The target is 7,8-dihydroneopterin aldolase from an unclassified Bacillota bacterium.

Target sequence: MDKIAINNISVFGYHGVLPSEQELGQEFQVSLVLGVDLSGLENDRLESVLDYRLAVDAVREIIQGSRCFLLETLAQRIARRLLSFPELQEVTVKVGKPHPPLPGVRGGVFVEIFRRQGEGLPCPEQLT

Starting nanobody, numbered sequentially along the chain: EVQLVESGGGLVQAGGSLRLSCVASGIPIKFHALAWYRQPPGNERDWVATIQSSITNYADSVKGRFTVSRDNAKNTLYLQMNSLEPEDTATYYCWDIDLDIWGQGTLVTVSS

Predicted complex (target, then binder):
């Protein structure tokens, strides 16, 4: 599987369970590994490949968008958004708080998830 | 509570037009990725269109006939369907991709 890596996207946001996180916000860091098939794209045209700038924009929108409590939720939202691009076959999302408001945690708190295209989309009636 | 409610479906003759609406409540959808899907009778659910920011993508079967758009002031996603064909008959669903929330659907029937 061919891959595009985008490392250390930094976005300020207000996600978290602690009041200080929700009021003051903090830096979030996101790293992506995008699984794509580059072997079938033999021309030098932007339309022929996933524009990874769209992936960066998606990350920024999600971190700046609707607040949530858990890093796991952020990671899932980012992965789901990115898999909405038909060119993307799989994604690894690492999202975290490099400077969390947790005494003694100096290396940050990060969640990493892997998601693959082809899981199918649930039918709304099957979700109830 | 976050909800999506579709409307605007109905019976229309081939060649006609409909505009579907999906109203979101409980949260602003301004920065969300949103999609329309449809489920033809007796078939699997198919992707129709996606919008995020100003970028739109369409299934090949609807390109040039359908337009997805968003009105942030009304917190509403739209699907303008033109040149409708009997094959477009389906229940149409909106999906908030970021939150993984679906509406309950609106039925579109295109008669010959």
């Amino acid at each position: 599987m061919d891959k595009i890596a985008i490392n250390n996207i930094s976005v300020f946001g207000y996600h978290g369970v602690l009041p200080s996180e929700q009021e003051l916000g903090q830096e979030f860091q996101v790293s992506l590994v995008l699984g794509v098939d580059l072997s079938g794209l033999e021309n030098d045209r932007l339309e022929s490949v996933l524009d990874y700038r769209l992936a960066v924009d998606a990350v920024r929108e999600i971190i700046q968008g609707s607040r949530c409590f858990l890093l796991e939720t952020l990671a899932q939202r980012i992965a789901r958004r990115l898999l909405s691009f038909p060119e993307l076959q799989e994604v690894t999302v690492k999202v975290g708080k490099p400077h969390p408001p947790l005494p003694g945690v100096r290396g940050g708190v990060f969640v990493e998830i892997f998601r693959r295209q082809g899981e199918g989309l649930p039918c709304p009636e099957q979700l109830t | 509570e976050v909800q999506l409610v579709e409307s605007g479906g109905g019976l229309v003759q081939a060649g006609g037009s409909l505009r579907l609406s999906c109203v979101a409540s409980g949260i602003p959808i301004k920065f969300h990725a949103l999609a329309w899907y449809r489920q033809p009778p007796g078939n699997e659910r198919d992707w129709v269109a996606t919008i995020q920011s100003s970028i739109t993508n369409y299934a090949d079967s609807v390109k040039g006939r359908f337009t997805v758009s968003r009105d942030n002031a009304k917190n509403t996603l739209y699907l303008q369907m033109n040149s409708l064909e009997p094959e477009d008959t389906a229940t149409y669903y909106c999906w908030d991709i970021d939150l993984d929330i679906w509406g309950q659907g609106t039925l579109v029937t295109v008669s010959s």

All structures and outcomes described here are computed predictions, and none has been measured.

## Design 1: P28T and I97T

With P28T in CDR1 and I97T in CDR3, the nanobody is a poorer predicted binder. In the starting design, Pro28 only grazes target Ser66, while Ile97 lies against target Arg80 and Ser84 and makes a backbone hydrogen bond to Arg80. The variant has no reliable pose. A smaller, more polar threonine may fill the Ile97 site less well, but the two mutations cannot be separated. The starting design remains the parent sequence.

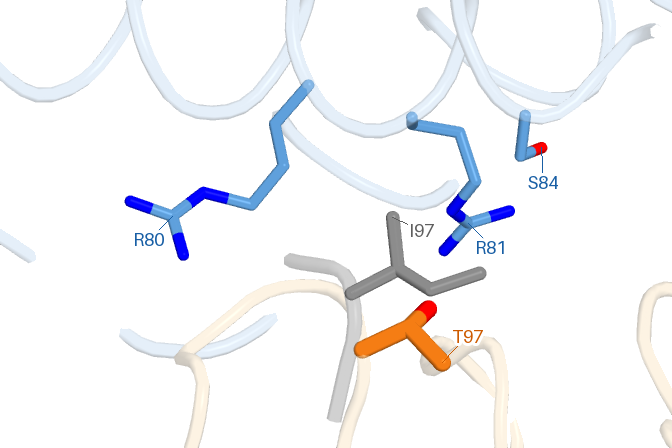
I97T near target Arg80, Arg81 and Ser84, with the old side chain in gray, the new one in orange and target residues in blue. Only one of the repeated predictions is pictured each time, with dashes for its possible hydrogen bonds; the discussion ignores those that don't recur across predictions.

## Design 2: D98T and L99M

The calculation disfavors the CDR3 pair D98T and L99M. Asp98 forms a salt bridge with target Arg81 and a backbone hydrogen bond to Arg80, whereas Leu99 only brushes target Arg77 and Arg80. The model cannot place the variant with confidence. Threonine lacks the charge needed for the salt bridge, a plausible cause, though methionine may contribute. Neither mutation is kept.

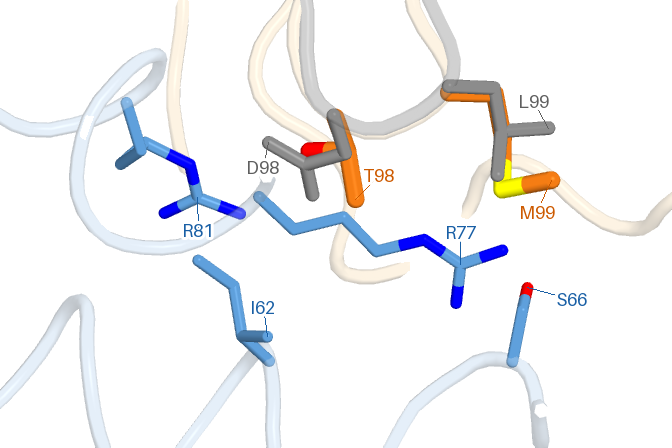
D98T and L99M laid onto the parent's pose, with target Ile62, Ser66, Arg77 and Arg81.

## Design 3: N57R and D100S

N57R in CDR2 and D100S in CDR3 together give a better predicted binder. Asn57 has no consistent partner, but the longer arginine reaches target Phe85. Ser100 rests against target Arg80, as the aspartate did, so a negative charge appears unnecessary there.

Elsewhere, binder Phe31 gains contact with target Gln64 and Gly65, and binder Leu99 with Arg77. The nanobody loses Gln52's hydrogen bond to target Arg81, along with the packing of Trp95 on Leu121 and Ile97 on Arg80. Neither mutation can take sole credit, and both enter the parent sequence.

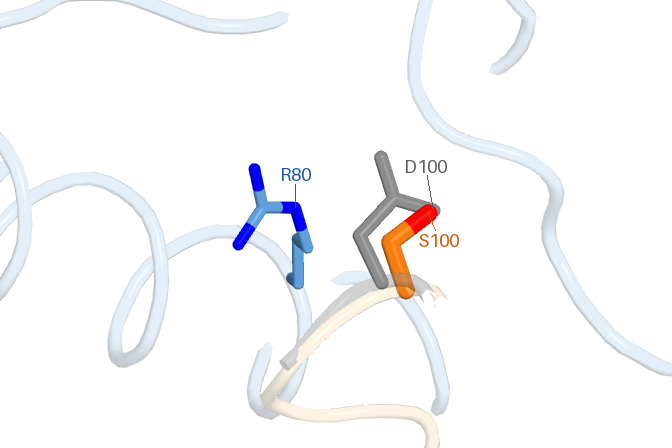
D100S beside target Arg80.

## Design 4: R57Q and L99G

Combining R57Q with L99G leaves predicted binding about the same. Gln57 gives up target Phe85 and only skims Pro124, while Gly99 has no side chain to lay against target Arg77. The pose shifts, with binder Asp98 picking up Arg77 and binder Trp95 leaving Pro122. Neither original side chain seems essential. The parent sequence is unchanged.

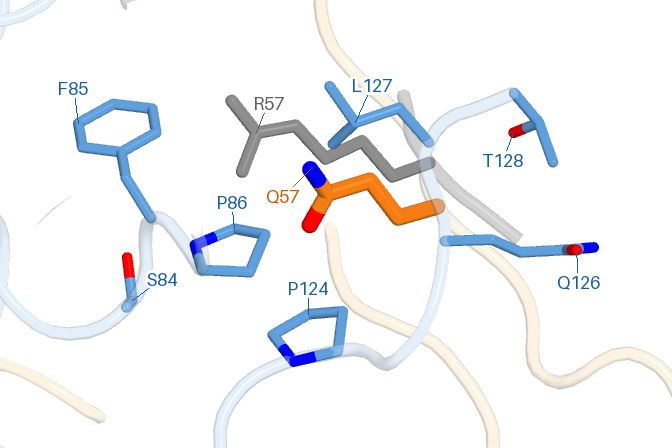
R57Q with target Ser84, Phe85, Pro86, Pro124 and Gln126 to Thr128.

## Design 5: F31Q and R57W

F31Q in CDR1, paired with R57W, is neither favored nor disfavored by the calculation. Gln31 keeps the contact with target Glu61 and the backbone hydrogen bond to Arg81, but loses Gln64 and Gly65. The broad Trp57 ring covers target Pro86 as well as Phe85.

Binder Gln52, Trp95 and Ile97 gain packing, while Ala33 leaves target Arg81 and Ser53 loses its hydrogen bond to Glu61. These changes may offset one another. The pair is not carried forward.

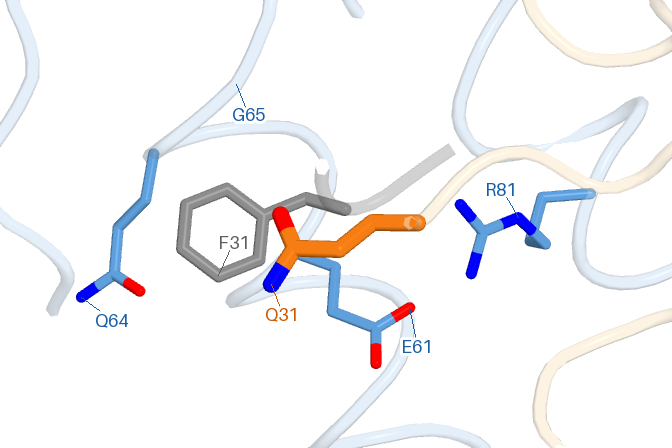
F31Q with target Glu61, Gln64, Gly65 and Arg81.

## Design 6: A33Q and D98Y

A33Q in CDR1 with D98Y makes a far poorer predicted binder. Both parent residues meet target Arg81, Ala33 through packing and Asp98 through its salt bridge, and Asp98 also touches target Ile62. No dependable pose emerges. Two larger side chains may crowd Arg81, and tyrosine also removes the complementary charge. Both mutations are dropped.

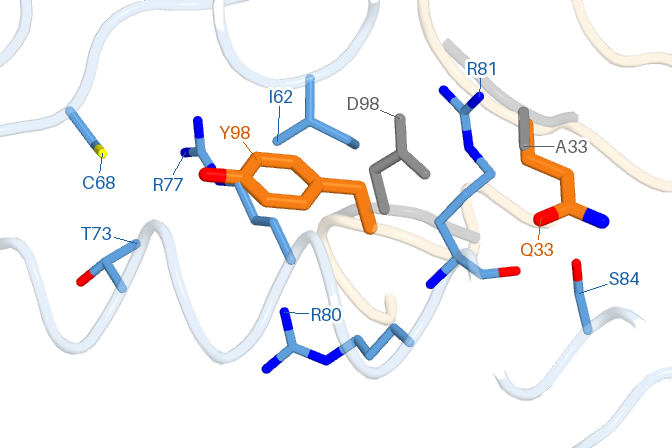
D98Y and A33Q laid onto the parent's pose, with target residues including Ile62, Arg77, Arg80 and Arg81.

## Design 7: I97L and D98E

The chemically conservative pair I97L and D98E is strongly disfavored by the calculation. Ile97 sits against target Ser84, next to Asp98 and its bonds to target Arg80 and Arg81. Leucine moves the side-chain branch and glutamate adds a methylene, and the resulting pose is uncertain. Shape or reach probably matters at one or both positions, since charge and hydrophobic character are preserved. The parent sequence stands.

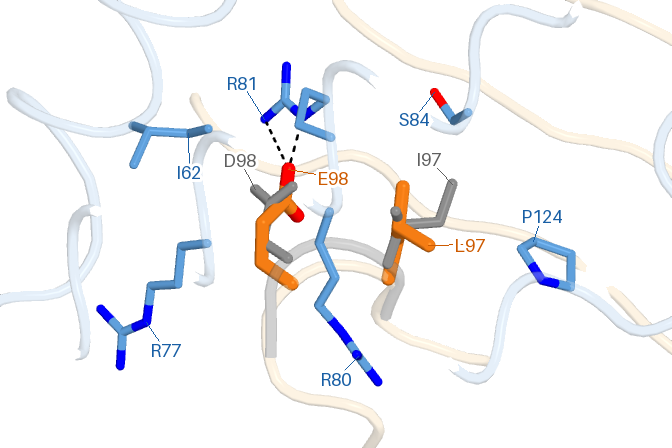
D98E and I97L with target residues including Arg80, Arg81 and Ser84.

## Design 8: I55L and I97E

Introducing I55L in CDR2 alongside I97E yields a much poorer predicted binder. The parent's Ile55 packs against target Leu54, and Ile97 against Ser84, but the variant cannot be placed reliably. Despite the nearby target arginines, an acid may be a poor substitute for the nonpolar surface of Ile97. I55L could share the blame, and neither is kept.

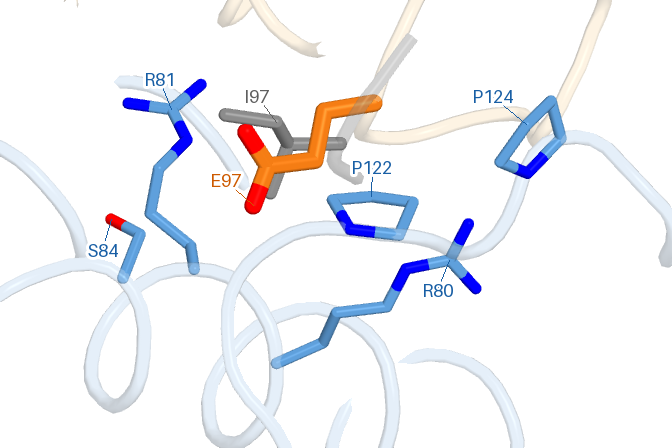
I97E with target Arg80, Arg81, Ser84, Pro122 and Pro124.

## Design 9: I55P and L99K

I55P together with L99K is disfavored by the calculation. The compact Pro55 retains only a light touch on target Leu54. Where Leu99 lay against target Arg77, lysine brings a positive charge close to another. Repulsion, thinner packing or both could explain the result, even though binder Ile97 regains target Arg80. The mutations are discarded.

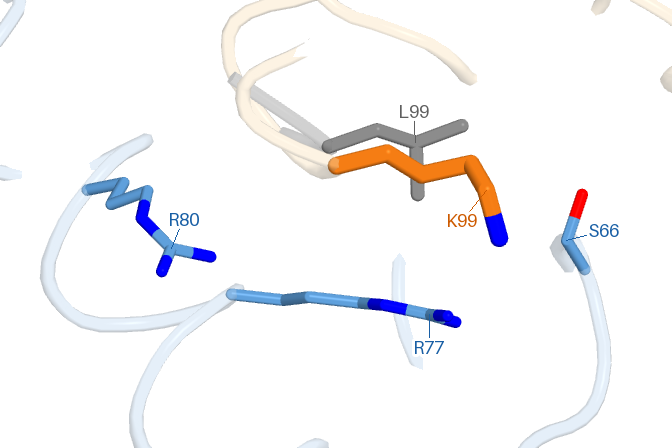
L99K with target Ser66, Arg77 and Arg80.

## Design 10: K30R

Predicted binding is essentially unchanged by K30R in CDR1. Lys30 scarcely reaches target Gly65, and arginine finds no lasting partner, as expected of a position at the rim. Binder Ile97 gains target Arg80, while binder Arg57 loses Phe85. The parent sequence keeps its lysine.

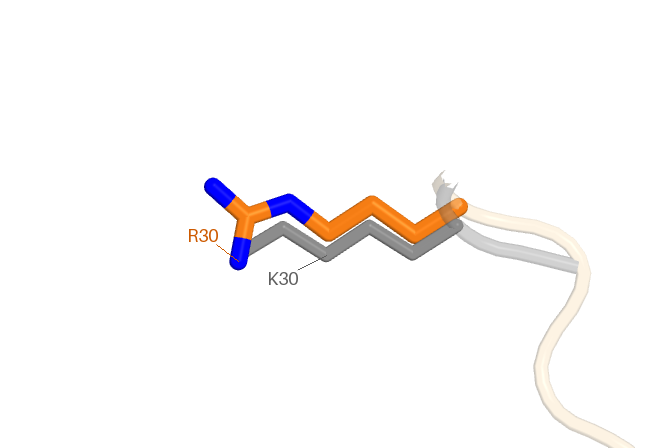
K30R, with no target residue close enough to draw.

## Design 11: F31L

On its own, F31L is favored by the calculation. Leucine preserves the packing on target Glu61 and Gln64 and the backbone hydrogen bond to Arg81, though it loses Gly65. Binder Arg57 also gains a salt bridge with target Glu87, and binder Ile97 packs against Arg80. The smaller nonpolar side chain may let the loops settle more comfortably, although its own contacts do not explain the gain. Leu31 joins the parent sequence.

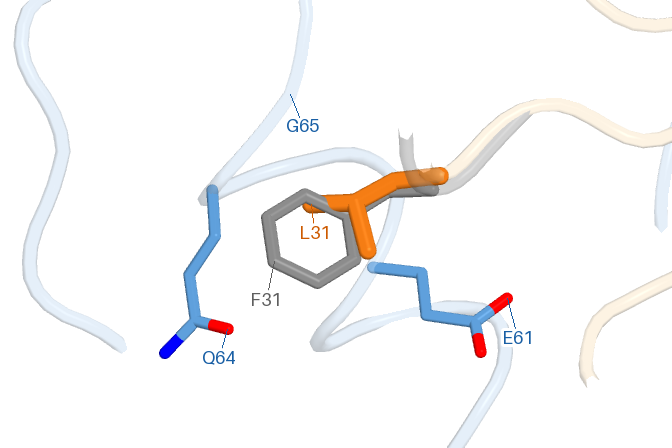
F31L with target Glu61, Gln64 and Gly65.

## Design 12: P28D and W95V

A better predicted binder results from P28D in CDR1 and W95V in CDR3. Asp28 gives up proline's slight contact with target Ser66. Trp95 lay against target Pro122, whereas the much smaller valine just reaches Leu121. Binder Asp98 now packs against target Arg81 in addition to pairing with its charge. Removing bulk may help CDR3 seat itself, but neither mutation is tested alone. Both are carried forward.

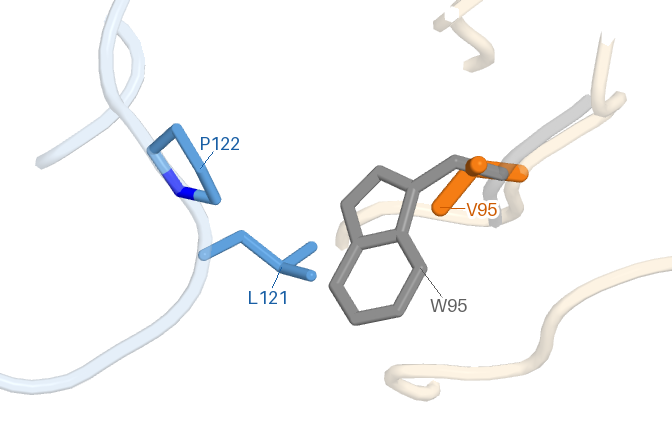
W95V beside target Leu121 and Pro122.

## Design 13: A33V and D98E

The calculation heavily disfavors A33V combined with D98E. Each enlarges a side chain that touches target Arg81, and the model finds no trustworthy pose. As with the glutamine and tyrosine tried at these positions, limited room around Arg81 is a reasonable inference, though the two effects remain entangled. Ala33 and Asp98 stay.

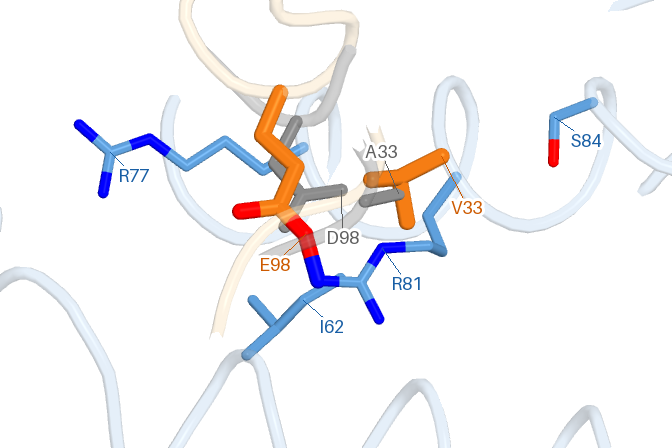
D98E and A33V with target Ile62, Arg77, Arg81 and Ser84.

## Design 14: D98P

D98P alone produces a far poorer predicted binder. Asp98 supplies packing on target Ile62 and Arg81, the Arg81 salt bridge and a backbone hydrogen bond to Arg80. Proline has neither a charge nor a backbone NH, and it restricts the loop's shape. The variant has no convincing pose. This isolates the importance of position 98, without showing which of its roles matters most. The aspartate is retained.

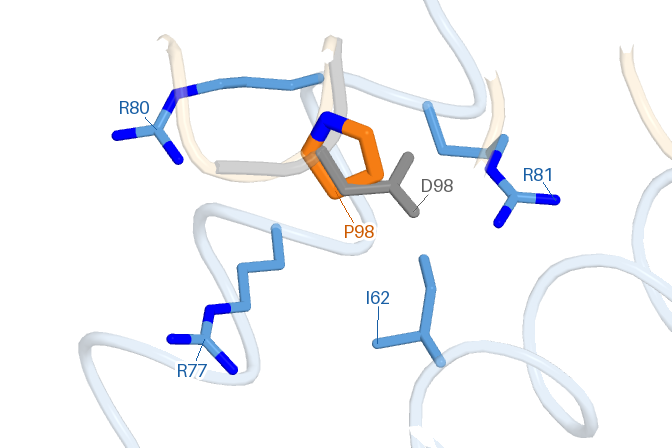
D98P laid onto the parent's pose, with target Ile62, Arg77, Arg80 and Arg81.

## Design 15: R57E and D98E

Placing glutamate at both sites, R57E and D98E, is strongly disfavored by the calculation. Glu57 touches target Pro86, as the arginine does in the parent. Glu98 preserves the Arg81 salt bridge and the backbone bond to Arg80, but its packing moves from target Ile62 and Arg81 to Arg77. Binder Leu31, Ile97 and Ser100 lose their contacts with target Gly65, Ser84 and Arg80, respectively.

The longer acid may keep its salt bridge at the expense of the surrounding fit. That would agree with the other D98E designs, although charge reversal at 57 may also cost something. Neither mutation is adopted.

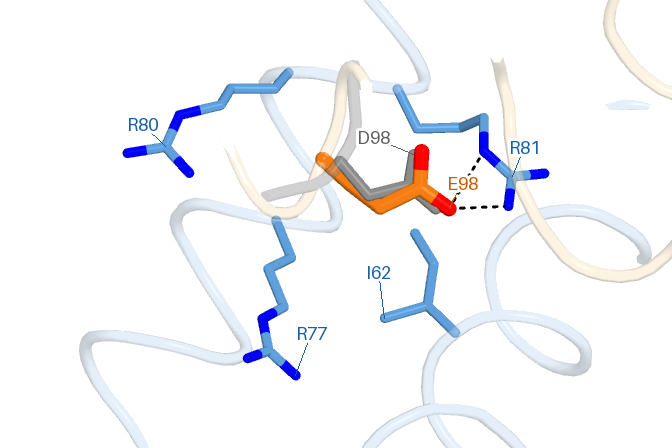
D98E with target Ile62, Arg77, Arg80 and Arg81.

## Design 16: G26H

G26H in CDR1 makes no appreciable difference to predicted binding. Gly26 lies just within reach of target Ser66, and histidine makes no stable contact. Binder Ser53 loses its hydrogen bond to target Glu61, and binder Asp98 its packing on Arg81, with little apparent cost. The parent sequence stays as it is.

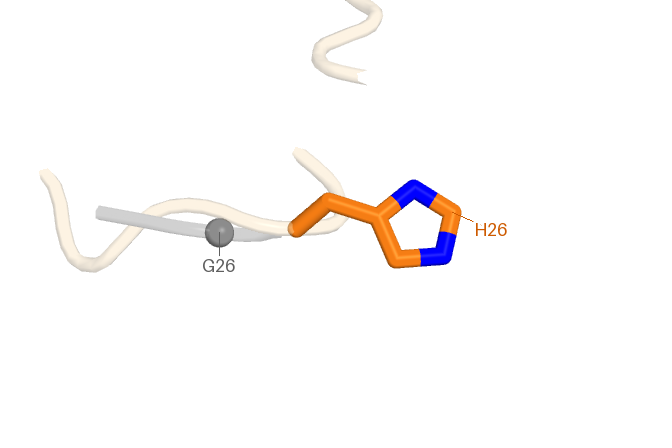
G26H, with no target residue near enough to be shown.

## Design 17: S53P and R57L

The CDR2 pair S53P and R57L is favored by the calculation. Pro53 replaces a hydrogen bond to target Glu61 with packing against it. Leu57 only brushes target Ser84, Phe85 and Pro86, where arginine rested on Pro86. Binder Gln52 regains its hydrogen bond to target Arg81 but leaves Phe85, while binder Ile55 loses Leu54 and Asp98 loses its packing on Arg81. Proline may stiffen the loop in a way that positions Gln52, but the pair is not separated. Both mutations are kept.

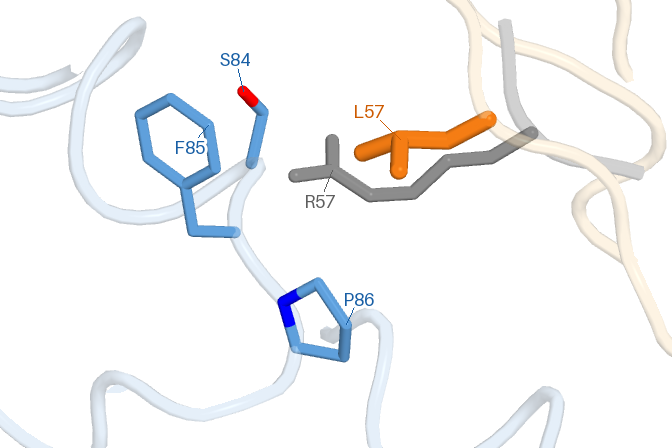
R57L with target Ser84, Phe85 and Pro86.

## The final design and what the target wants

Design 17 is the best overall, a far better predicted binder than the start, with a confidently modelled interface. It carries P28D, F31L, S53P, N57L, W95V and D100S.

Final sequence: EVQLVESGGGLVQAGGSLRLSCVASGIDIKLHALAWYRQPPGNERDWVATIQPSITLYADSVKGRFTVSRDNAKNTLYLQMNSLEPEDTATYYCVDIDLSIWGQGTLVTVSS

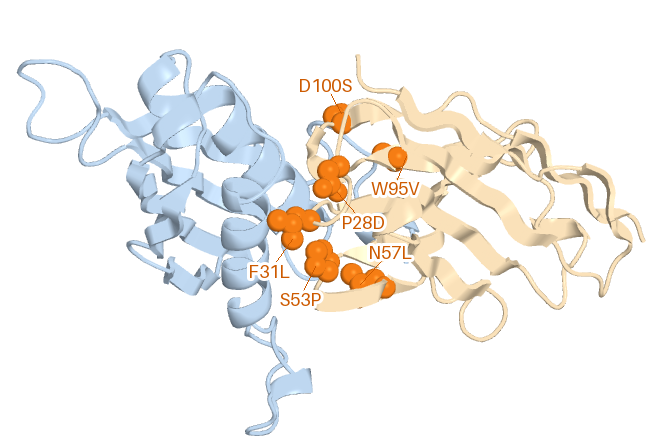
The final complex, with the target in pale blue, the nanobody in pale orange and side chains that differ from the start as orange spheres.

The predictions favor an interface built around the helical target residues Arg80 and Arg81. Binder Asp98 pairs with Arg81 and touches Ile62, while the backbones of Ile97 and Asp98 hydrogen-bond to Arg80. A short acid at 98 and isoleucine at 97 are the safest choices. Every design replacing either is disfavored, though only D98P is tested alone. Target Arg81 is further held by a small Ala33, the backbone of Leu31 and a hydrogen bond from Gln52, which also bonds to target Ser84.

Around this center, the predictions favor modest side chains. Leucine is preferred to phenylalanine at binder position 31, against target Glu61, Gln64 and Gly65. Pro53 against target Glu61, Val95 against Leu121 and Ser100 against Arg80 each come from a favored pair. Binder His32 hydrogen-bonds to target Ser66, and framework Tyr37, Trp47 and Trp102 meet target Pro122, Leu127 and Leu121, respectively, but these residues are untested. Binder position 57 accepts varied side chains, and 26 and 30 tolerate the substitutions tried.

The calculations argue most clearly against lengthening, neutralizing or constraining Asp98. With less certainty, because the mutations come in pairs, they also argue against enlarging Ala33, reshaping Ile97 or making it polar, and placing a positive charge at binder position 99 beside target Arg77.